Designing a minibinder against an actinomycete multi-ubiquitin domain-containing protein

The target is a multi-ubiquitin domain-containing protein from Actinomycetes, and the sequence used here may be just one domain of it. The binding site spans one face of a helix and the neighboring strands and loops.

Target sequence: MTVAEQAHPHPENAPNRQKPHDVTIVVNNADVTLPKGKYTGLQIKQAAIDQGVKDIAPNFVLSVQHGNHYQVIGDADLIEIHQGLDFLAVTGDDNS

Starting design, a helical minibinder of 69 residues: NNLSESFLIKKKKKMIEKIKKVVKESGGKNKFLISYLEIAEKNPDLFSIEDLKDFYEYAQRVVKKLKAQ

Structure prediction before any mutation:
Amino acid sequence: MTVAEQAHPHPENAPNRQKPHDVTIVVNNADVTLPKGKYTGLQIKQAAIDQGVKDIAPNFVLSVQHGNHYQVIGDADLIEIHQGLDFLAVTGDDNS
Amino acid sequence: NNLSESFLIKKKKKMIEKIKKVVKESGGKNKFLISYLEIAEKNPDLFSIEDLKDFYEYAQRVVKKLKAQ
């Protein structure tokens, strides 16, 4: 078993007067950068779309990974984001 | 201290007005900013002052990037 736990250290060498804290989350295997804080599921999808993530739309079903499982996040559910959260947004329209 | 709730509500509304101005400057080109503003205006109690301040600063960066193309 390989131990590949080392997060890629990124030197944060830019002093911030107001200390805004952006975090990087993952949506559909693409990095999305947002300010630390609370967002609805719809907002997380919109941020991904606005930042150029492909294969995502506002009506997709968003889930966040919790260990070995993932939890569906409704469009109106607020979730606090942290560095490294991993989201998957997939179509809920299986019938067409 | 007894005024902290009223002061907090005022600060939130003031931050939301700042956010609204920045979102207008984006010309509607960033749907994430629009969505945040709509939720914050309708439900300011869902967000802390710190959340609103962090978002305001983020929104300013987005608009600055849009102006630079």
């Amino acid at each position: 078993m390989t131990v590949a736990e080392q997060a890629h250290p990124h030197p944060e060498n830019a002093p911030n007067r107001q200390k805004p804290h952006d975090v990087t989350i993952v949506v559909n295997n693409a990095d999305v950068t947002l300010p630390k804080g609370k967002y609805t599921g719809l907002q997380i999808k919109q941020a991904a779309i606005d930042q150029g993530v492909k294969d995502i739309a506002p009506n997709f079903v968003l889930s966040v990974q919790h260990g070995n499982h993932y939890q569906v996040i409704g469009d109106a559910d607020l979730i606090e984001i942290h560095q490294g959260l991993d989201f998957l947004a997939v179509t809920g329209d299986d019938n067409s | 201290n007894n005024l902290s709730e009223s002061f907090l509500i005022k600060k939130k509304k003031k931050m939301i007005e700042k956010i609204k101005k920045v979102v207008k400057e984006s010309g509607g080109k960033n749907k994430f900013l629009i969505s945040y503003l709509e939720i914050a205006e309708k439900n300011p109690d869902l967000f802390s002052i710190e959340d609103l301040k962090d978002f305001y600063e983020y929104a300013q960066r987005v608009v600055k990037k849009l102006k630079a193309q």

Every structure and every effect on binding described here comes from computation, with nothing measured at the bench.

In the starting model, binder helix 2 sets F32 among target residues L34, Y39, Q43, Q46 and A47, while its Y36 and I39 rest on target Y39 and Q43. Binder loop residues N30 and L46 lie against target D50 and L78. On binder helix 3, Y58 meets target P35 and Q51, and R61 pairs with target D22. Each variant is made from the best design so far, called the working design, and compared with it. At first this is the starting design.

F32->I, when placed in the working design, shifts predicted binding unfavorably. Binder F32 bridges the target's strands and helix, and its backbone hydrogen-bonds to target D50. With isoleucine, the binder has no reliable modelled position on the target. A shorter, branched side chain probably cannot cover the surface that the flat ring does, so F32 stays.

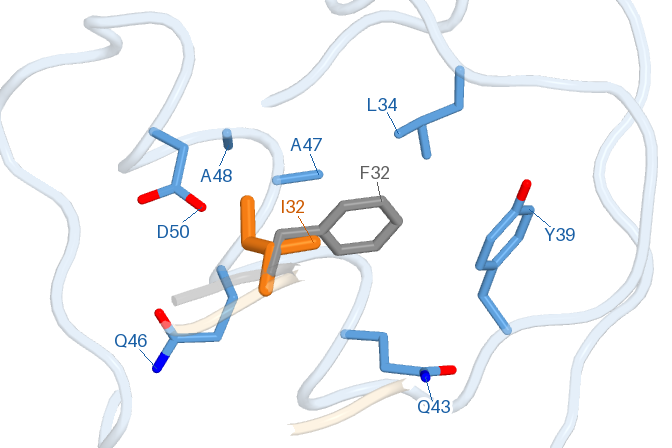
F32->I overlaid on the earlier pose, with the old side chain in gray, the new one in orange, and target residues including L34, Y39, Q43 and A47 in blue. Dashes in these pictures mark polar contacts in a single prediction; only those that persist from model to model count as bonds in the text.

With R61->A in place, the binder is predicted to roughly match the working design. The salt bridge from helix 3 to target D22 disappears, and alanine only grazes target R17. That charge pair seems dispensable here, perhaps because water competes well for exposed charges. The edit is not kept.

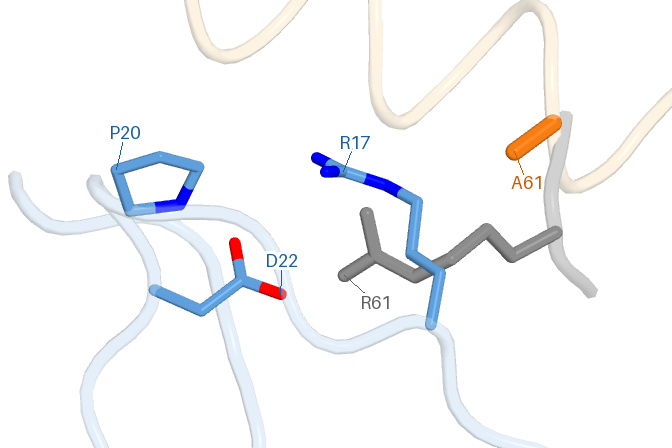
R61->A beside target R17, P20 and D22.

If E57->K is introduced, the computed verdict for binding is essentially no change. Binder E57, on helix 3, only brushes target P20, and lysine finds no lasting partner. Elsewhere, binder L46 gains a backbone hydrogen bond to target K38, while binder F32 loses its bond to target D50 and binder I39 its packing on target Q43. Tolerance of a charge reversal suggests a peripheral position. E57 stays.

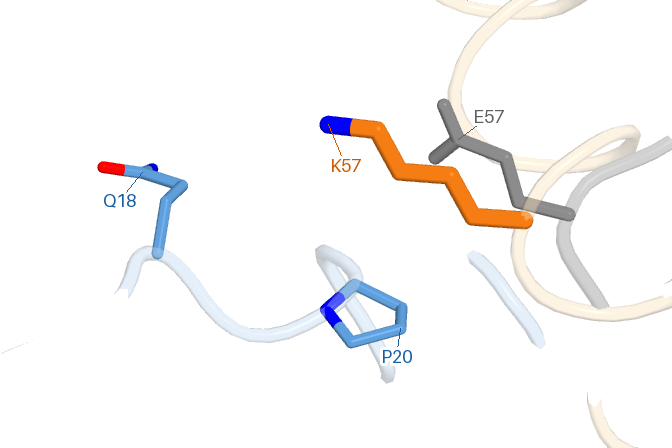
E57->K near target Q18 and P20.

Y58->R in the binder: likely a poorer binder than the working design, by prediction. The tyrosine on helix 3 lies against target P35 and hydrogen-bonds to target Q51, whereas the arginine variant cannot be placed with confidence. Aromatic rings stack well on proline, and a flexible, charged chain is plausibly a poor substitute. The edit is dropped.

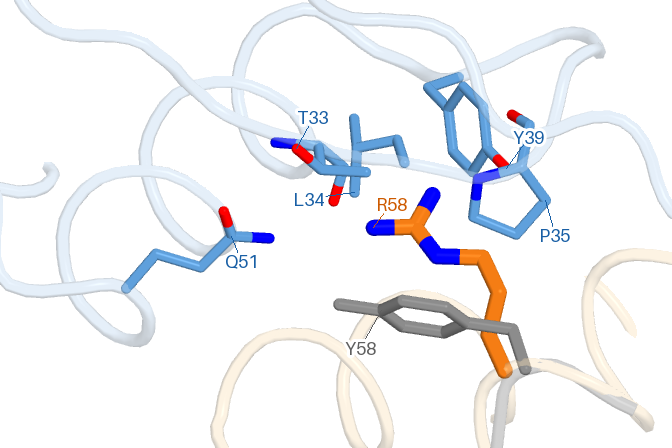
Y58->R overlaid on the earlier pose, with target L34, P35 and Q51.

Applied to the working design, L46->N/D51->R is predicted to disfavor binding. Binder L46 makes a hydrophobic contact with target L78, and binder D51, on helix 3, skims target G37 and K38. No dependable complex emerges for the variant. Asparagine may spoil the leucine pairing, or arginine may repel target K38, but their effects cannot be separated. Neither is kept.

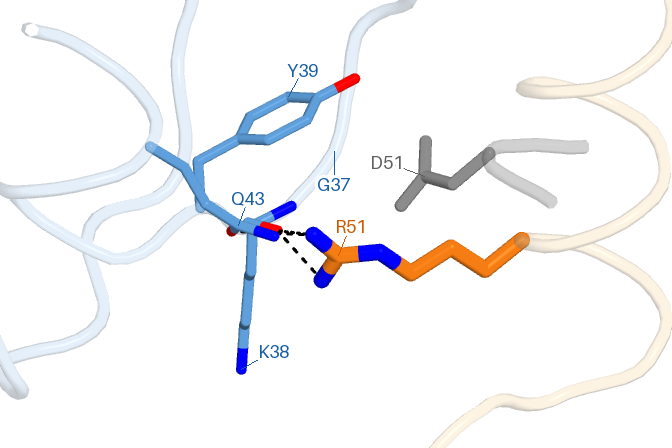
The D51->R edit near target G37, K38 and Y39.

R61->E, placed in the working design, moves computed binding in the unfavorable direction. A negative charge replaces the partner of target D22, and the binder's placement becomes uncertain. Since alanine is tolerated here, repulsion from D22 is a likelier cause than loss of the salt bridge. R61 remains.

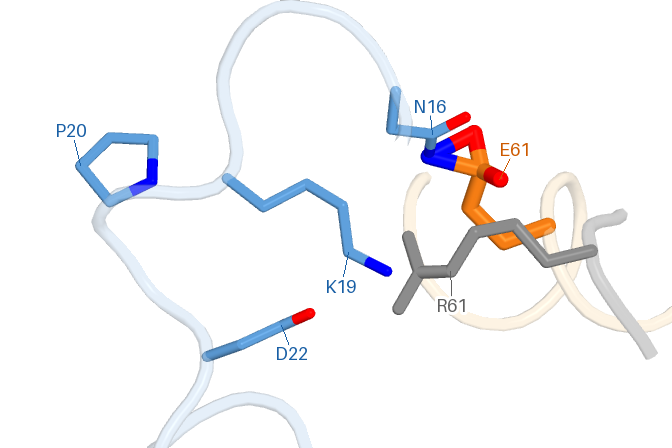
R61->E with target N16, K19, P20 and D22.

With Y36->H in place, the binder is expected to underperform the working design. Binder Y36 leans from helix 2 onto target Y39, and the variant yields no trustworthy arrangement to compare. Histidine's smaller ring probably cannot reproduce the fit and reach of tyrosine with its hydroxyl. The edit is set aside.

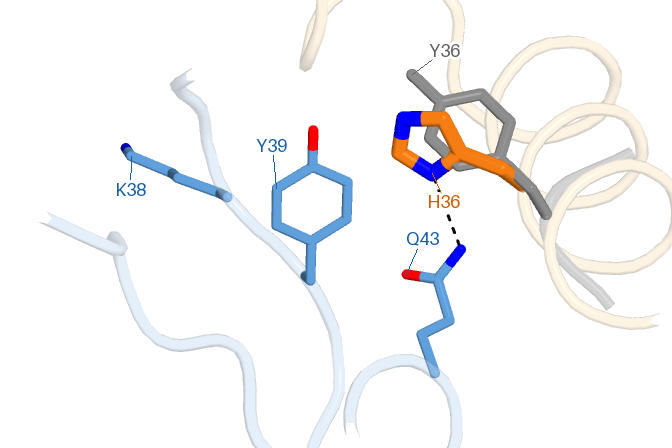
Y36->H beside target K38, Y39 and Q43.

If D51->H is introduced, the predicted verdict for binding is impairment. Binder D51 has only glancing contact with target G37 and K38, yet with histidine the model no longer settles on a complex. The contacts do not explain this, although longer-range attraction between aspartate and the target's nearby lysines may matter. D51 stays.

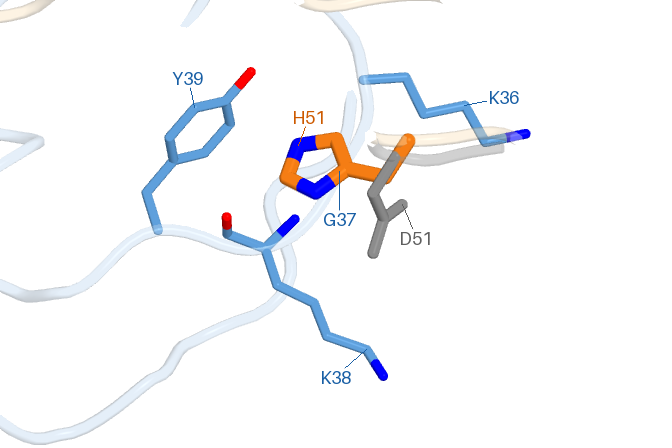
D51->H overlaid on the earlier pose, near target K36, G37, K38 and Y39.

Y58->Q gives what is likely a poorer binder than the working design, as computed. Glutamine could in principle replace the hydrogen bond to target Q51, but it has no ring to lay on target P35. The variant's position is unresolved, and it is dropped. Like the arginine result, this suggests that polar groups alone do not serve position 58.

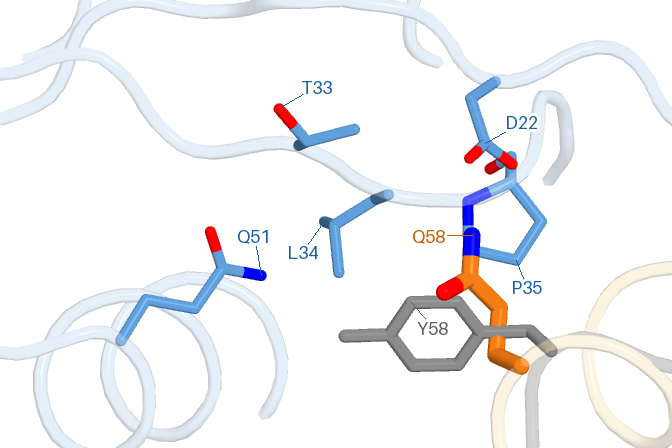
Y58->Q overlaid on the earlier pose, with target T33, L34, P35 and Q51.

Applied to the working design, Y36->H/I39->H disfavors modelled binding. These helix 2 residues originally rest on target Y39 and Q43, and with two histidines no convincing complex forms. Y36->H is already unfavorable alone, so the pair says little about binder position 39. Both edits are discarded.

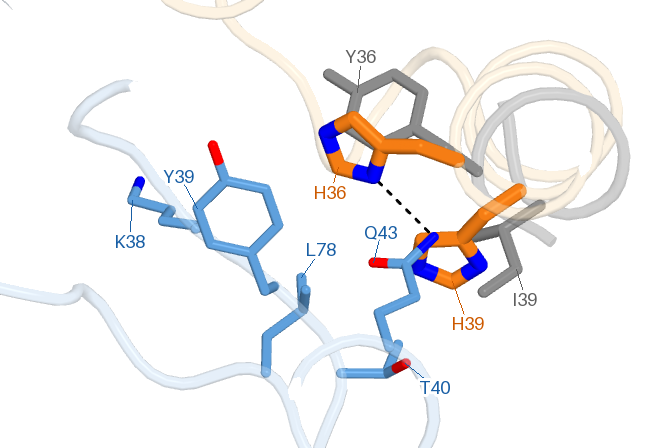
Y36->H/I39->H with target Y39, T40, Q43 and L78.

E57->V/R61->K, when placed in the working design, shifts predicted binding unfavorably. Binder E57 hardly reaches target P20, and lysine retains the charge that R61 presents to target D22, yet the variant has no reliable placement. The contacts offer no clear reason, though valine's low helix propensity might unsettle helix 3. Neither edit is kept.

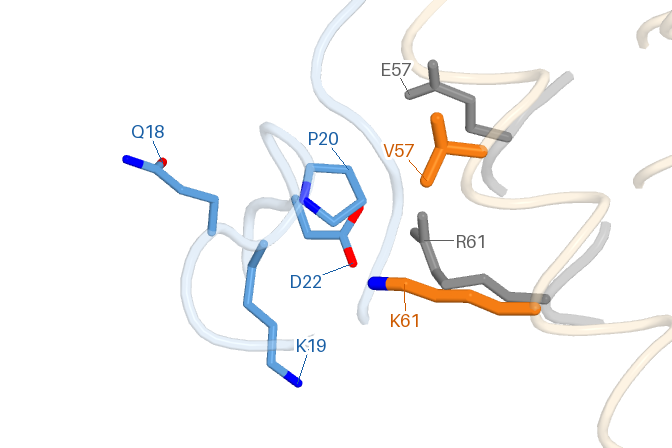
E57->V/R61->K near target Q18, K19, P20 and D22.

With S35->Y/Y58->I in place, the binder underperforms the working design in the prediction. Binder S35, on helix 2, lightly touches target Q43, while binder Y58 covers target P35. The new contacts cannot be read with confidence. Crowding at position 35, loss of the ring at 58, or both could be responsible, and the pair is dropped.

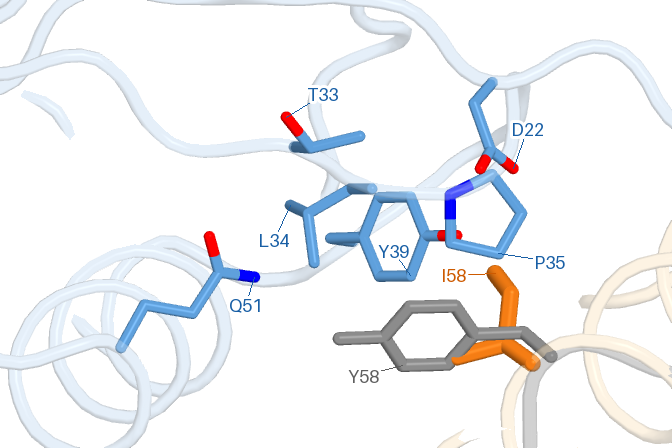
The Y58->I edit overlaid on the earlier pose, with target L34, P35 and Q51.

If E57->Y is introduced, the expected verdict for binding is little or no change. The faint contact with target P20 goes, and tyrosine makes no consistent contact in its place. Glutamate, lysine and tyrosine fare alike, as fits a side chain outside the main interface. The working design is unchanged.

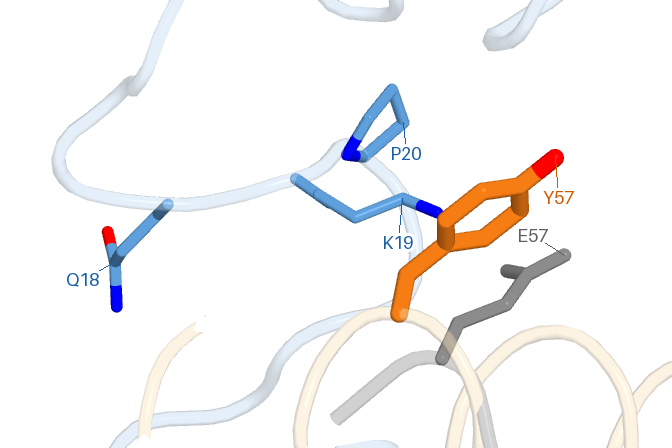
E57->Y near target Q18, K19 and P20.

D51->S/R61->T in the binder: likely a poorer binder than the working design, by prediction. Helix 3 gives up both the aspartate near target G37 and K38 and the arginine paired with target D22, and the resulting complex is too uncertain to interpret. Because alanine is tolerated at 61 while histidine alone is unfavorable at 51, loss of the aspartate is a reasonable suspect, but threonine could also weaken the helix. Neither edit is carried forward.

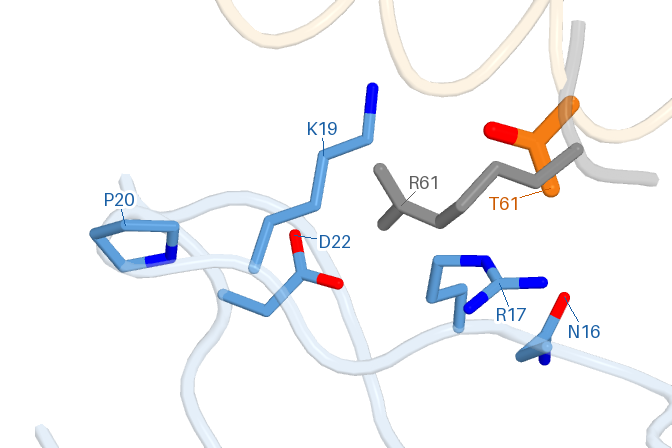
The R61->T edit near target R17, K19, P20 and D22.

Applied to the working design, Y58->W is predicted to favor binding by a wide margin. Tryptophan gives up the hydrogen bond to target Q51 but spreads over target T33 and L34 as well as P35. Helix 2 adjusts too: binder S35 gains a hydrogen bond to target Q43, while binder F32 loses its backbone bond to target D50 and binder I39 eases off Q43.

Taken with arginine and glutamine, this suggests that the patch rewards a broad aromatic surface more than a polar link. A position that rejects several substitutions can still have room to improve. Y58->W is carried into the working design.

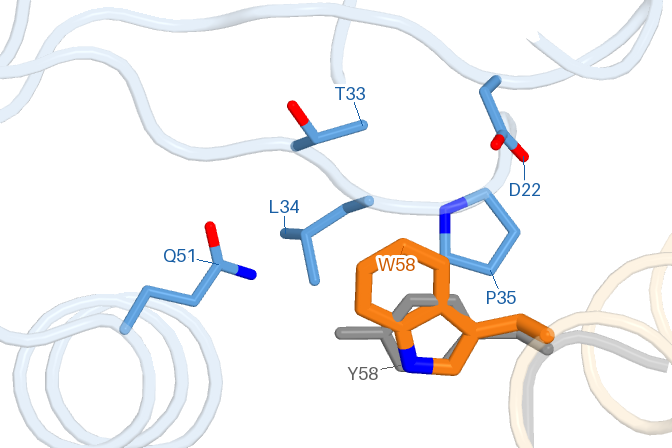
Y58->W with target T33, L34, P35 and Q51.

Y36->F/L46->I, when placed in the working design, shifts computed binding sharply for the worse. Phenylalanine still lies on target Y39 and isoleucine still meets target L78, but binder S35 loses its hydrogen bond to target Q43. The contacts at the edited positions do not account for so large a drop. Removing the hydroxyl or changing the branching in the loop may subtly reposition helix 2. Both edits are dropped.

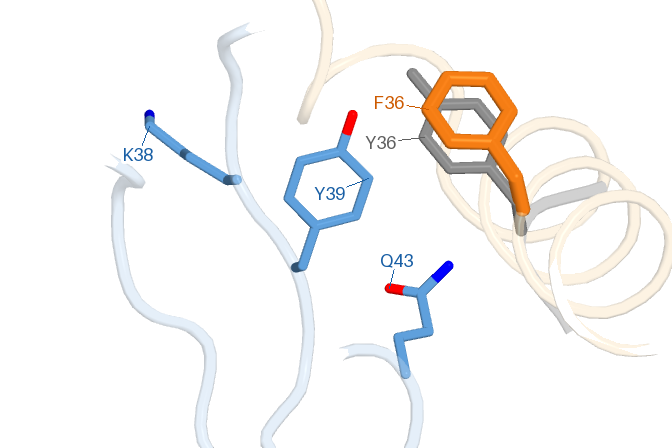
The Y36->F edit beside target K38, Y39 and Q43.

With S35->H in place, the binder is predicted to fall far short of the working design. Binder S35 now hydrogen-bonds from helix 2 to target Q43, and the histidine variant finds no credible seat on the target. The larger side chain probably both breaks that bond and crowds a spot where the two proteins come close. S35 stays.

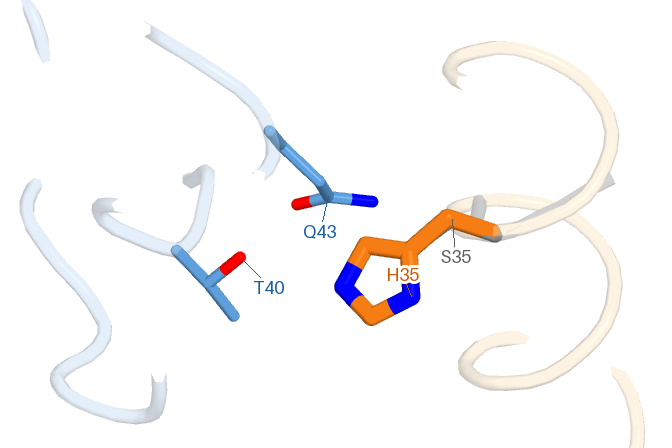
S35->H overlaid on the earlier pose, with target T40 and Q43.

If N30->S/I39->T is introduced, the modelled verdict for binding is improvement. In the working design, binder N30 only grazes target D50, and binder I39 only brushes target T40 and Q43. The new loop serine hydrogen-bonds to target D50, and the threonine on helix 2 to target Q43. Binder S35 also adds a backbone hydrogen bond to that glutamine, and binder W58 and R61 settle against target P15.

Small hydroxyl side chains appear to suit this polar face of the target helix, turning loose contacts into directed ones. The two edits arrive together, so neither can be credited alone. Both join Y58->W in the working design.

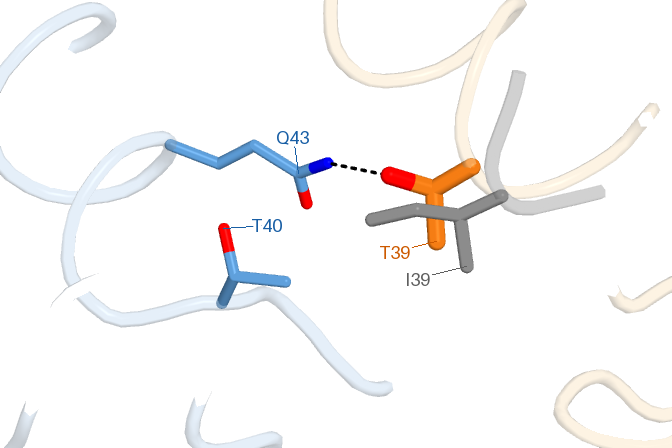
The I39->T edit beside target T40 and Q43.

K31->A/L46->I in the binder: likely on par with the working design, as computed. Alanine on helix 2 keeps the contact that lysine makes with target Q46, and isoleucine keeps the one with target L78. Binder W58 and R61 lose touch with target P15, and binder R61 loses a hydrogen bond to the backbone of target R17, at no evident net cost. Tolerance of L46->I here points toward Y36->F as the cause of the earlier large drop, although the backgrounds differ and neither edit is tested alone. The pair is not kept.

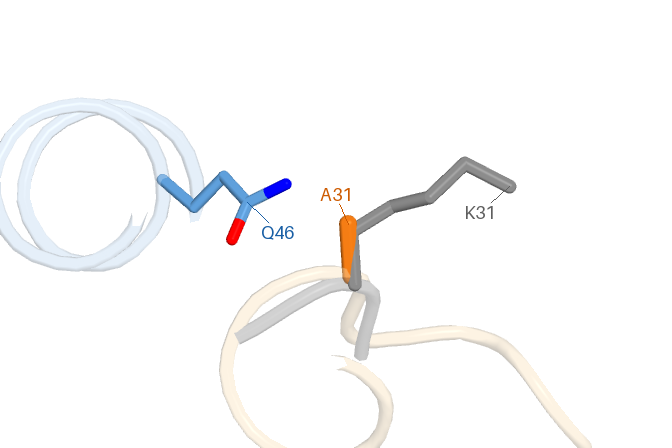
The K31->A edit beside target Q46.

The best design overall is therefore the starting design with N30->S/I39->T/Y58->W. It is predicted to bind far better than the start, and its interface is modelled with confidence.

Final design: NNLSESFLIKKKKKMIEKIKKVVKESGGKSKFLISYLETAEKNPDLFSIEDLKDFYEWAQRVVKKLKAQ

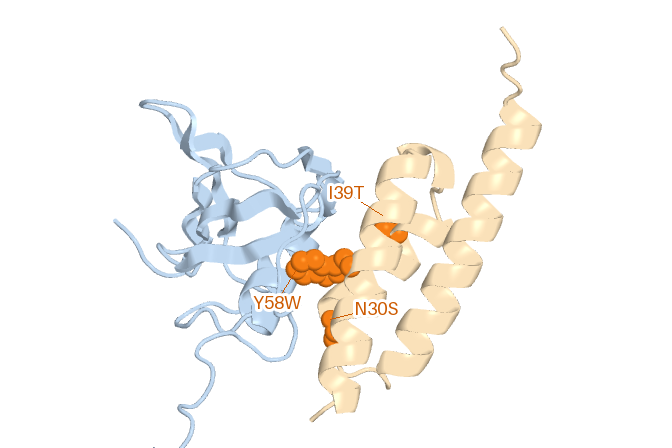
The whole final complex, with the target in pale blue, the binder in pale orange, and the side chains that differ from the start as orange spheres.

Against this target, the predictions favor a binder with two aromatic anchors: phenylalanine at 32, set among target L34, Y39, Q43, Q46 and A47, and tryptophan at 58, covering target A14, P15, L34 and P35. Along the target helix they favor small hydroxyl side chains, with binder S30 bonding to target D50, binder S35 to target Q43 and Q46, and binder T39 to target Q43. They also favor keeping tyrosine at binder position 36 against target Y39, an aliphatic residue at 46 against target L78, and aspartate at 51.

Other binder residues complete the modelled interface, though their preferences are untested. Binder F47 meets target K38, binder D54 engages target H21 and K36, binder F55 lies on target P35, and binder V62 and K65 hold the target loop from P11 to N16. There appears to be more freedom at binder position 57, which accepts lysine or tyrosine, and at 31 and 61, which accept alanine.

The predictions argue against giving up the ring at binder position 32 or 58, placing a bulky residue at 35, replacing binder Y36 or D51, and facing target D22 with a negative charge at binder position 61.